Biochemist: The target is an Ohr family peroxiredoxin from Pseudomonadota: TGGTGTNPEQLFAAGYSACFLGALMYVAGQEIIAIADNASVTGRVGIGAVSTGFAIDVALTISLPGVPAVQAEDLVRKAHIVCP

The starting minibinder is: SPPPSIEEMREFFFLLGFFALYLIIRERLGERPEELRREMLDRLRRRFPWVDEEEIERLVDHNADQLRDVVAEFSDEDLREGLELMDEIFERLM

The predicted pose of the binder on its target:
């Protein structure tokens, strides 16, 4: 099916999403924060104009059921340190 | 052993995620990945000794169900092209 990106870019998004979920689970484990079995990270490839030209990015949708919002934001911030 | 640098952690999570994807693609294509899984887990443990073997497996397995849903959206031809790219990545990094 035709998506917003090409096959290599869409597979990269899937791999990057898996990288980020792994980082989230690792950080949560270090801080003794429970992550539900249905926690997920979904990545989409986006292509668009930015102030410096044209860019390709991966937009992440992160679902952490049962984790309070402030705690979830902290986990995401820490995960980005080890998975940019 | 010394604690991991942030760069070592970034490299680990990059390889972990793409390794999980690679295994799920091979599973989808009917290619038996069990020997490959064992070999690559061994390489990850040796390269990143700061991570427990059981933790590596847990992180890979948690990703697996989500990745099966994602991989289902791709044709066999597209997945085989993806494998060729990943083979190059793994040869360089592992």
């Amino acid at each position: 099916t035709g998506g917003t990106g090409t096959n290599p870019e869409q597979l990269f998004a899937a791999g990057y999403s898996a990288c980020f979920l792994g980082a989230l689970m690792y950080v949560a484990g270090q801080e003794i924060i429970a992550i539900a079995d249905n926690a997920s990270v979904t990545g989409r490839v986006g292509i668009g104009a930015v102030s410096t030209g044209f860019a390709i990015d991966v937009a992440l949708t992160i679902s952490l059921p049962g984790v309070p919002a402030v705690q979830a934001e902290d986990l995401v911030r820490k995960a980005h340190i080890v998975c940019p | 052993s010394p604690p991991p640098s942030i760069e070592e952690m970034r490299e680990f999570f990059f390889l972990l995620g793409f390794f999980a994807l690679y295994l799920i693609i091979r599973e989808r294509l009917g290619e038996r990945p069990e020997e490959l899984r064992r070999e690559m887990l061994d390489r990850l443990r040796r390269r990143f000794p700061w991570v427990d073997e059981e933790e590596i497996e847990r992180l890979v397995d948690h990703n697996a169900d989500q990745l099966r849903d994602v991989v289902a959206e791709f044709s066999d031809e597209d997945l085989r092209e993806g494998l060729e790219l990943m083979d190059e990545i793994f040869e360089r990094l592992m």

Structural biologist: All structures and binding effects here are computed, not measured.

Biochemist: The first variant is p.Asn63Val + p.Gln66Met, in binder helix 3. Asn63 touches target Ala18 and Leu21, Gln66 touches target Ser40, and they hydrogen-bond to the backbones of Ala18 and Val41, respectively. What happens?

Structural biologist: Predicted binding is weaker. Val63 keeps the packing and Met66 spreads across more target surface, but neither side chain can hydrogen-bond as before, which may be the cost.

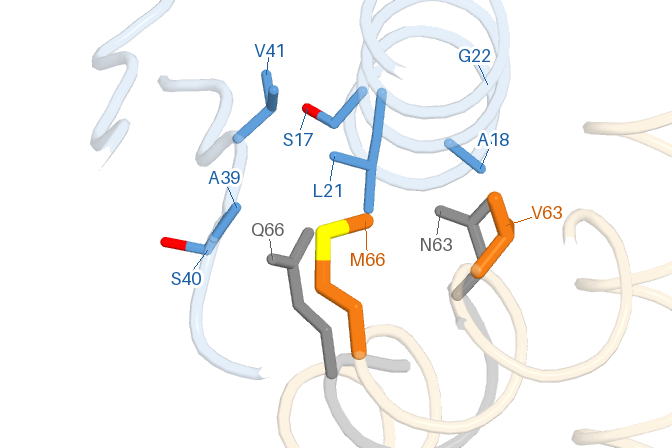
Mutations p.Asn63Val + p.Gln66Met near target Ala18, Leu21, Ser40 and Val41, with old side chains gray, new ones orange and target residues blue. Dashes in these pictures mark polar contacts in a single prediction; the text counts only contacts that most of the models share.

Biochemist: What about p.Glu55Val + p.Leu67Gln? In that same helix, Glu55 rests against target Tyr26, and Leu67 against target Ala14 and Ala18.

Structural biologist: The pair weakens predicted binding. Both replacements only graze those partners. Valine may be too short, and glutamine too polar for the alanines, but their effects aren't separated.

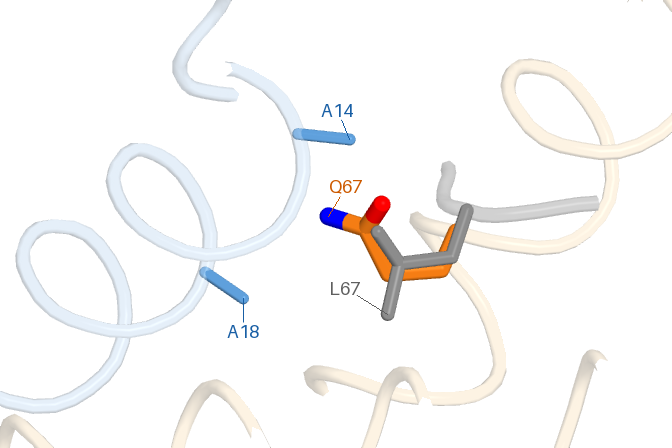
Mutation p.Leu67Gln beside target Ala14 and Ala18.

Biochemist: And p.Leu59Met? Leu59, also in helix 3, contacts target Gly22 and Met25.

Structural biologist: Predicted binding is stronger, making this the reference. Met59 keeps target Met25 and trades Gly22 for Tyr26, while binder His62 gains a hydrogen bond to the target's Asp37 backbone. The longer, flexible side chain probably reaches the aromatic ring more easily.

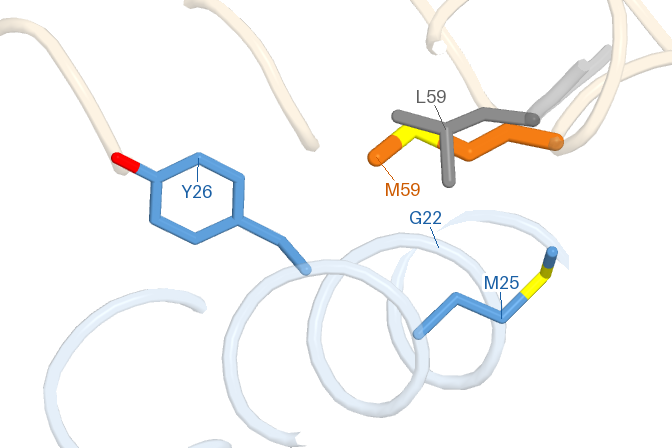
Mutation p.Leu59Met with target Gly22, Met25 and Tyr26.

Biochemist: In helix 4, Gly82 only brushes target Leu11. What does p.Gly82Gln do?

Structural biologist: It gives weaker predicted binding. Gln82 settles against Leu11, but binder Phe18 loses target Phe12, Gly15 and Cys19. A polar amide may be a poor neighbor for that leucine.

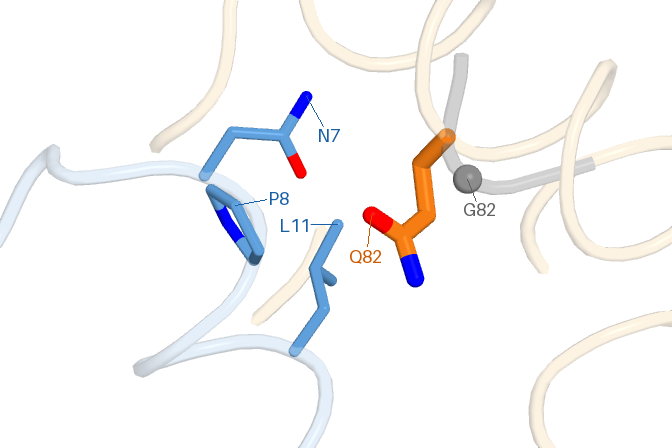
Mutation p.Gly82Gln near target Asn7, Pro8 and Leu11.

Biochemist: Take p.Phe74Trp + p.Leu85Met. In the reference, loop residue Phe74 contacts target Gln10 and Leu11, while Leu85 in helix 4 has no lasting partner.

Structural biologist: Together they strengthen predicted binding, and both are carried forward. Trp74 covers target Thr6, Leu11 and Ala14, Met85 reaches target Pro8 and Leu11, and binder Asp78 picks up target Gly5 and Thr6. Fuller burial around Leu11 is a plausible reason, though neither mutation can be credited alone.

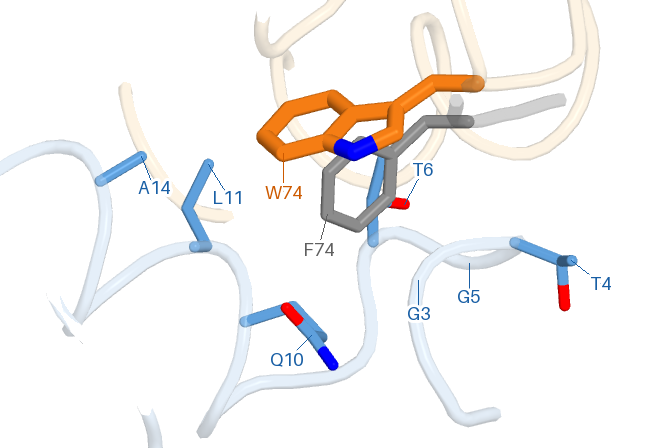
Mutation p.Phe74Trp with target Thr6, Gln10, Leu11 and Ala14.

Biochemist: Neighboring Met86 also lies against target Leu11. How does p.Met86Leu fare?

Structural biologist: Predicted binding is essentially unchanged, so Met86 stays. Leucine keeps the contact, suggesting that either hydrophobic side chain serves.

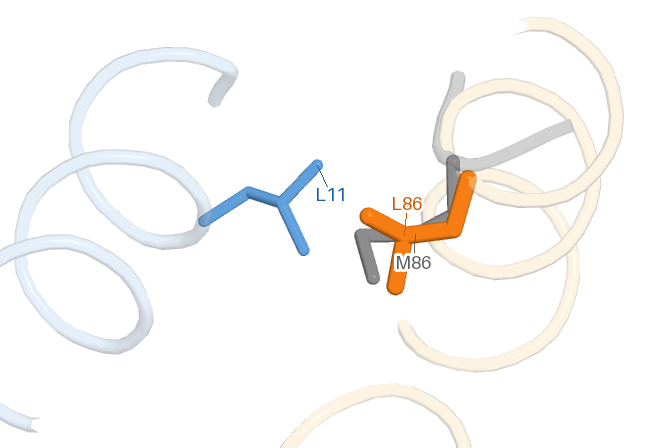
Mutation p.Met86Leu beside target Leu11.

Biochemist: What of p.Leu79Val, where the helix 4 leucine just skims target Thr6?

Structural biologist: There is little difference in predicted binding, and the reference stands. Val79 has no persistent target contact, but there was little to lose.

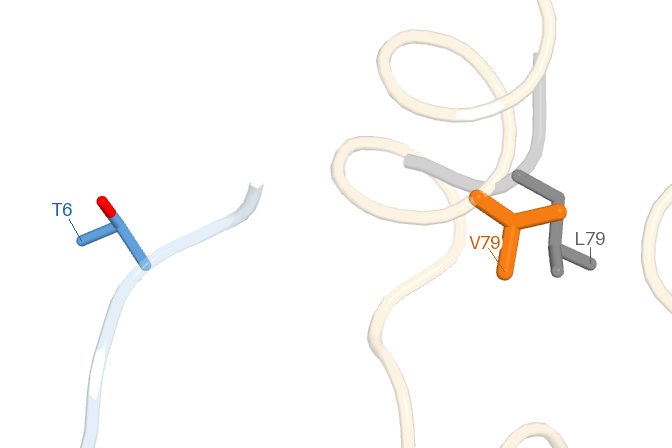
Mutation p.Leu79Val near target Thr6.

Biochemist: In helix 1, Arg10 hydrogen-bonds to the target's Ile81 backbone and touches its Val82 and Pro84. What follows from p.Arg10Gln?

Structural biologist: Predicted binding holds level, and Arg10 is retained. Glutamine reproduces both the bond and the packing, so donating a hydrogen bond seems to matter more than carrying a charge.

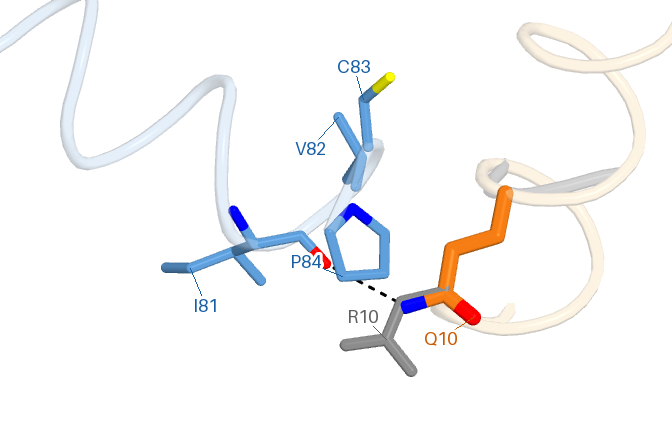
Mutation p.Arg10Gln with target Ile81, Val82 and Pro84.

Biochemist: And p.Leu16Tyr in the same helix? Leu16 makes only glancing contact with target Gly22.

Structural biologist: Predicted binding is much weaker. Tyr16 presses on Gly22, and binder Met59 shifts from target Tyr26 toward that glycine. The ring may crowd a close-fitting part of the interface.

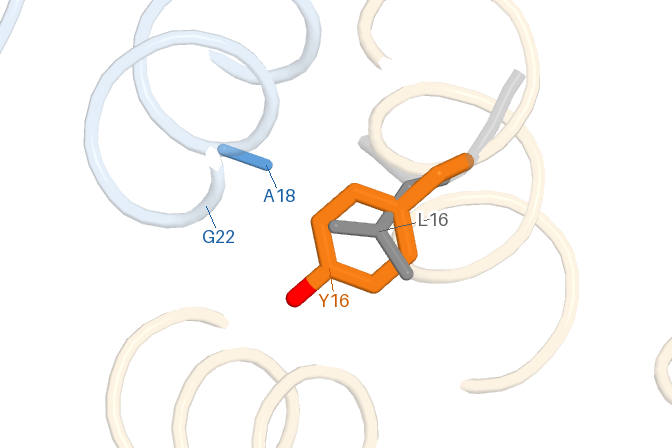
Mutation p.Leu16Tyr near target Ala18 and Gly22.

Biochemist: Back at Leu79, on the fringe of target Thr6, what does p.Leu79Phe do?

Structural biologist: Predicted binding weakens. Phe79 finds no regular partner on the target. Binder Phe18 loses its contacts, but it also does so with the neutral valine mutation, so the contacts don't explain this result.

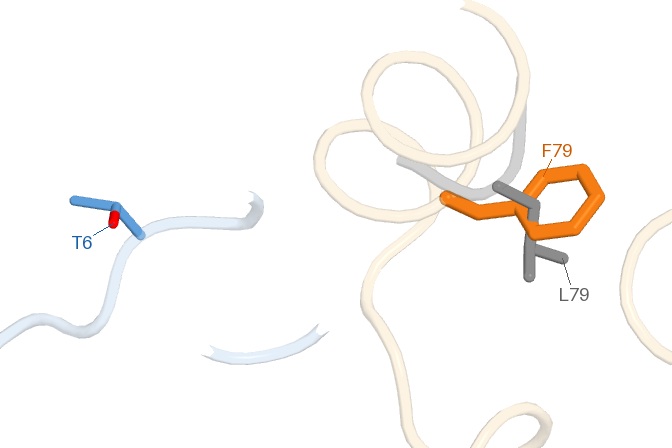
Mutation p.Leu79Phe near target Thr6.

Biochemist: Consider p.Ala72Gly + p.Leu79Arg. Ala72 in helix 3 has no consistent target contact, and Leu79 has just that brush with Thr6.

Structural biologist: Predicted binding stays about the same, and neither is adopted. Neither new residue engages the target, which may be why the pair is tolerated.

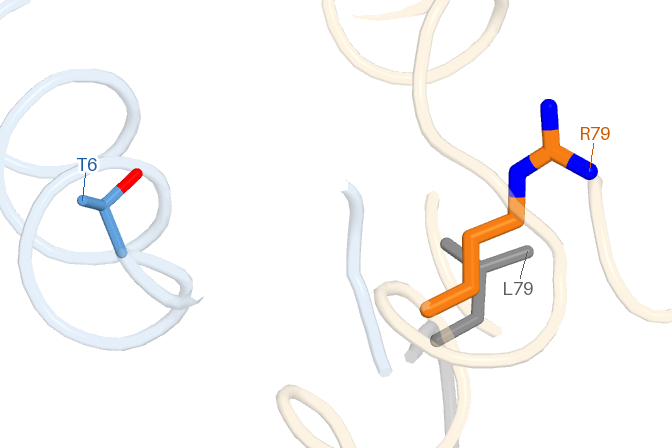
Mutation p.Leu79Arg near target Thr6.

Biochemist: What about p.Leu79Arg + p.Met85Gln, combining that peripheral position with the methionine on target Pro8 and Leu11?

Structural biologist: This variant has weaker predicted binding. Arg79 again stays clear of the target, while Gln85 keeps Leu11 but loses Pro8. Since arginine is tolerated alongside Gly72, the likelier cause is a polar glutamine on this hydrophobic patch.

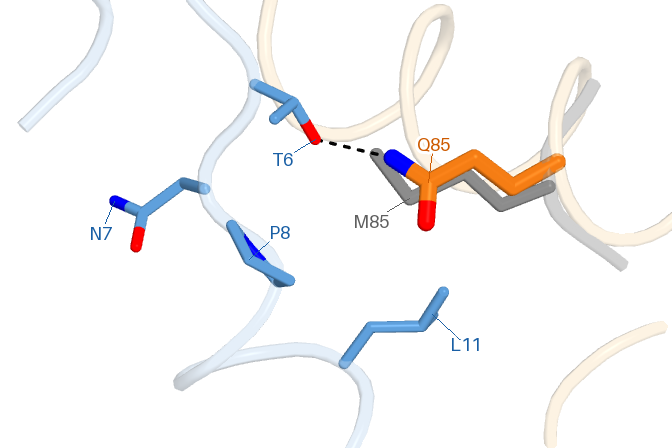
Mutation p.Met85Gln with target Pro8 and Leu11.

Biochemist: How about p.Phe18Leu + p.Gln66Leu? Phe18 in helix 1 lies against target Phe12, Gly15 and Cys19. In the reference, Gln66 touches target Ser40 and hydrogen-bonds to the Ala39 backbone.

Structural biologist: Predicted binding is far weaker, and the complex cannot be placed reliably, so new contacts are unknown. Losing the aromatic ring, the amide or both could be responsible.

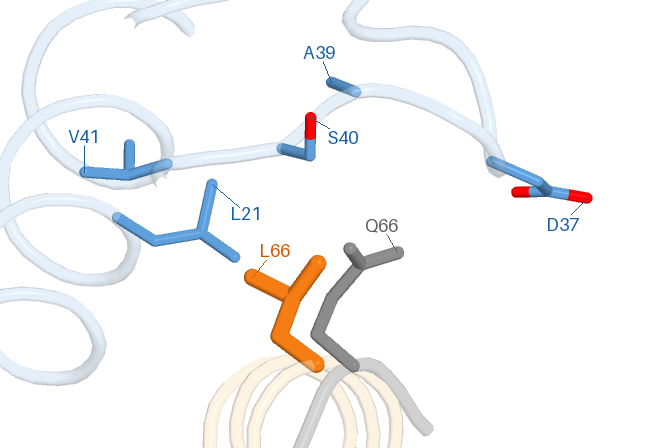
Mutation p.Gln66Leu, overlaid on the reference pose, near target Ala39, Ser40 and Val41.

Biochemist: And p.Pro4Val + p.Trp50Met, both in binder loops? Pro4 has no stable target contact, while Trp50 leans on target Tyr26.

Structural biologist: Weaker binding is predicted. Neither replacement holds on to the target. Losing the aromatic contact with Tyr26 is a reasonable explanation, although removing the proline could contribute.

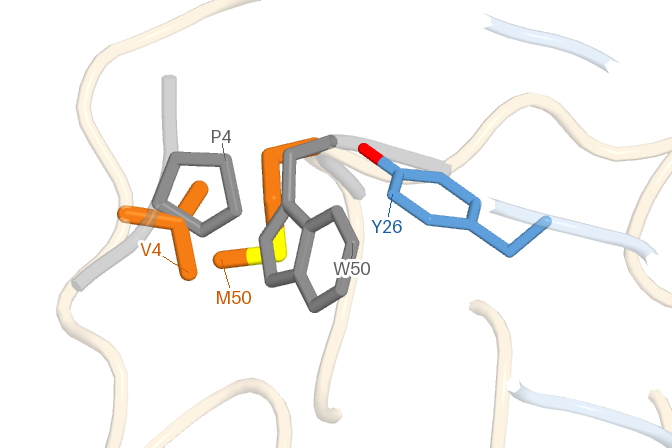
Mutations p.Pro4Val + p.Trp50Met, shown with target Tyr26.

Biochemist: What comes of p.Asn63Phe + p.Glu81Phe? Asn63 hydrogen-bonds to target Ala18 and touches target Leu21, while Glu81 in helix 4 hardly reaches target Thr6.

Structural biologist: Predicted binding becomes much weaker, with no trustworthy arrangement of the complex. Phenylalanine at 63 cannot make the side-chain hydrogen bond and may be too bulky, but Phe81's share is unknown.

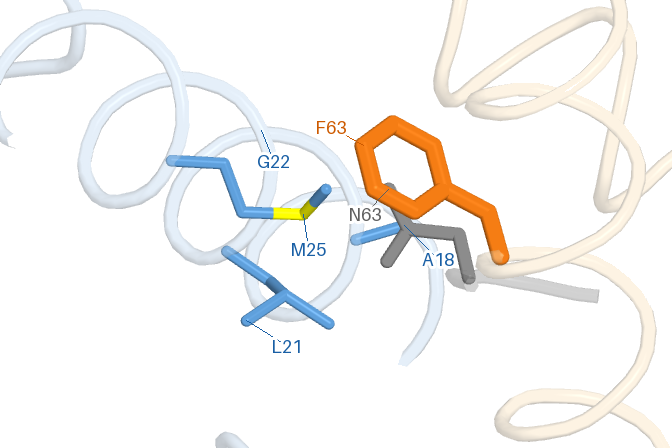
Mutation p.Asn63Phe with target Ala18, Leu21, Gly22 and Met25.

Biochemist: And p.Met9Val + p.Val70Tyr? Met9 in helix 1 contacts target Val82, and Val70 in helix 3 sits just at the edge of target Ala14.

Structural biologist: The result is far weaker predicted binding, and the pose is too uncertain to read contacts from. Valine might fall short of Val82, or tyrosine might not fit near Ala14.

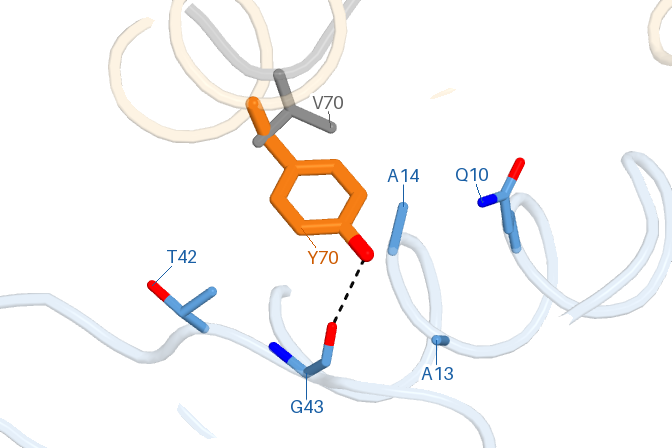
Mutation p.Val70Tyr near target Gln10, Ala13 and Ala14.

Biochemist: Which design comes out best overall?

Structural biologist: The one carrying p.Leu59Met + p.Phe74Trp + p.Leu85Met, which has a confidently modelled interface and stronger predicted binding than the start: SPPPSIEEMREFFFLLGFFALYLIIRERLGERPEELRREMLDRLRRRFPWVDEEEIERMVDHNADQLRDVVAEWSDEDLREGLEMMDEIFERLM

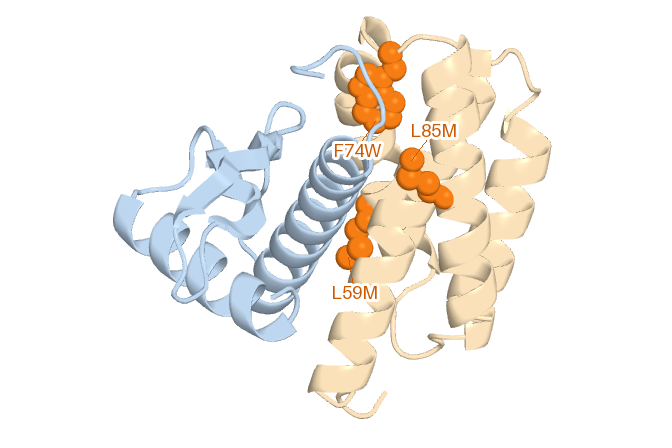
The final complex, with the target pale blue, the binder pale orange and side chains that differ from the start as orange spheres.

Biochemist: So what does this target want from a binder?

Structural biologist: The predictions favor hydrophobic cover for two target patches. Around target Met25 and Tyr26, that means a flexible methionine at binder position 59, with aromatic Phe13 and Trp50 nearby. Around target Pro8, Leu11 and Ala14, it means Trp74 together with Met85, supported by Leu67 and either methionine or leucine at 86. Binder Phe18 covers target Phe12, Gly15 and Cys19.

They also favor polar side chains where the target offers its backbone: arginine or glutamine at binder position 10 for target Ile81, Asn63 for target Ala18, and His62 and Gln66 for the target's loop from Asp37 to Ala39.

They argue against glutamine at binder position 82 and large rings at 16 and 79. Less certainly, since those mutations come in pairs, they disfavor polar residues at 67 and 85, hydrophobic replacements at 63 and 66, bulk at 70, and giving up the rings at 18 and 50.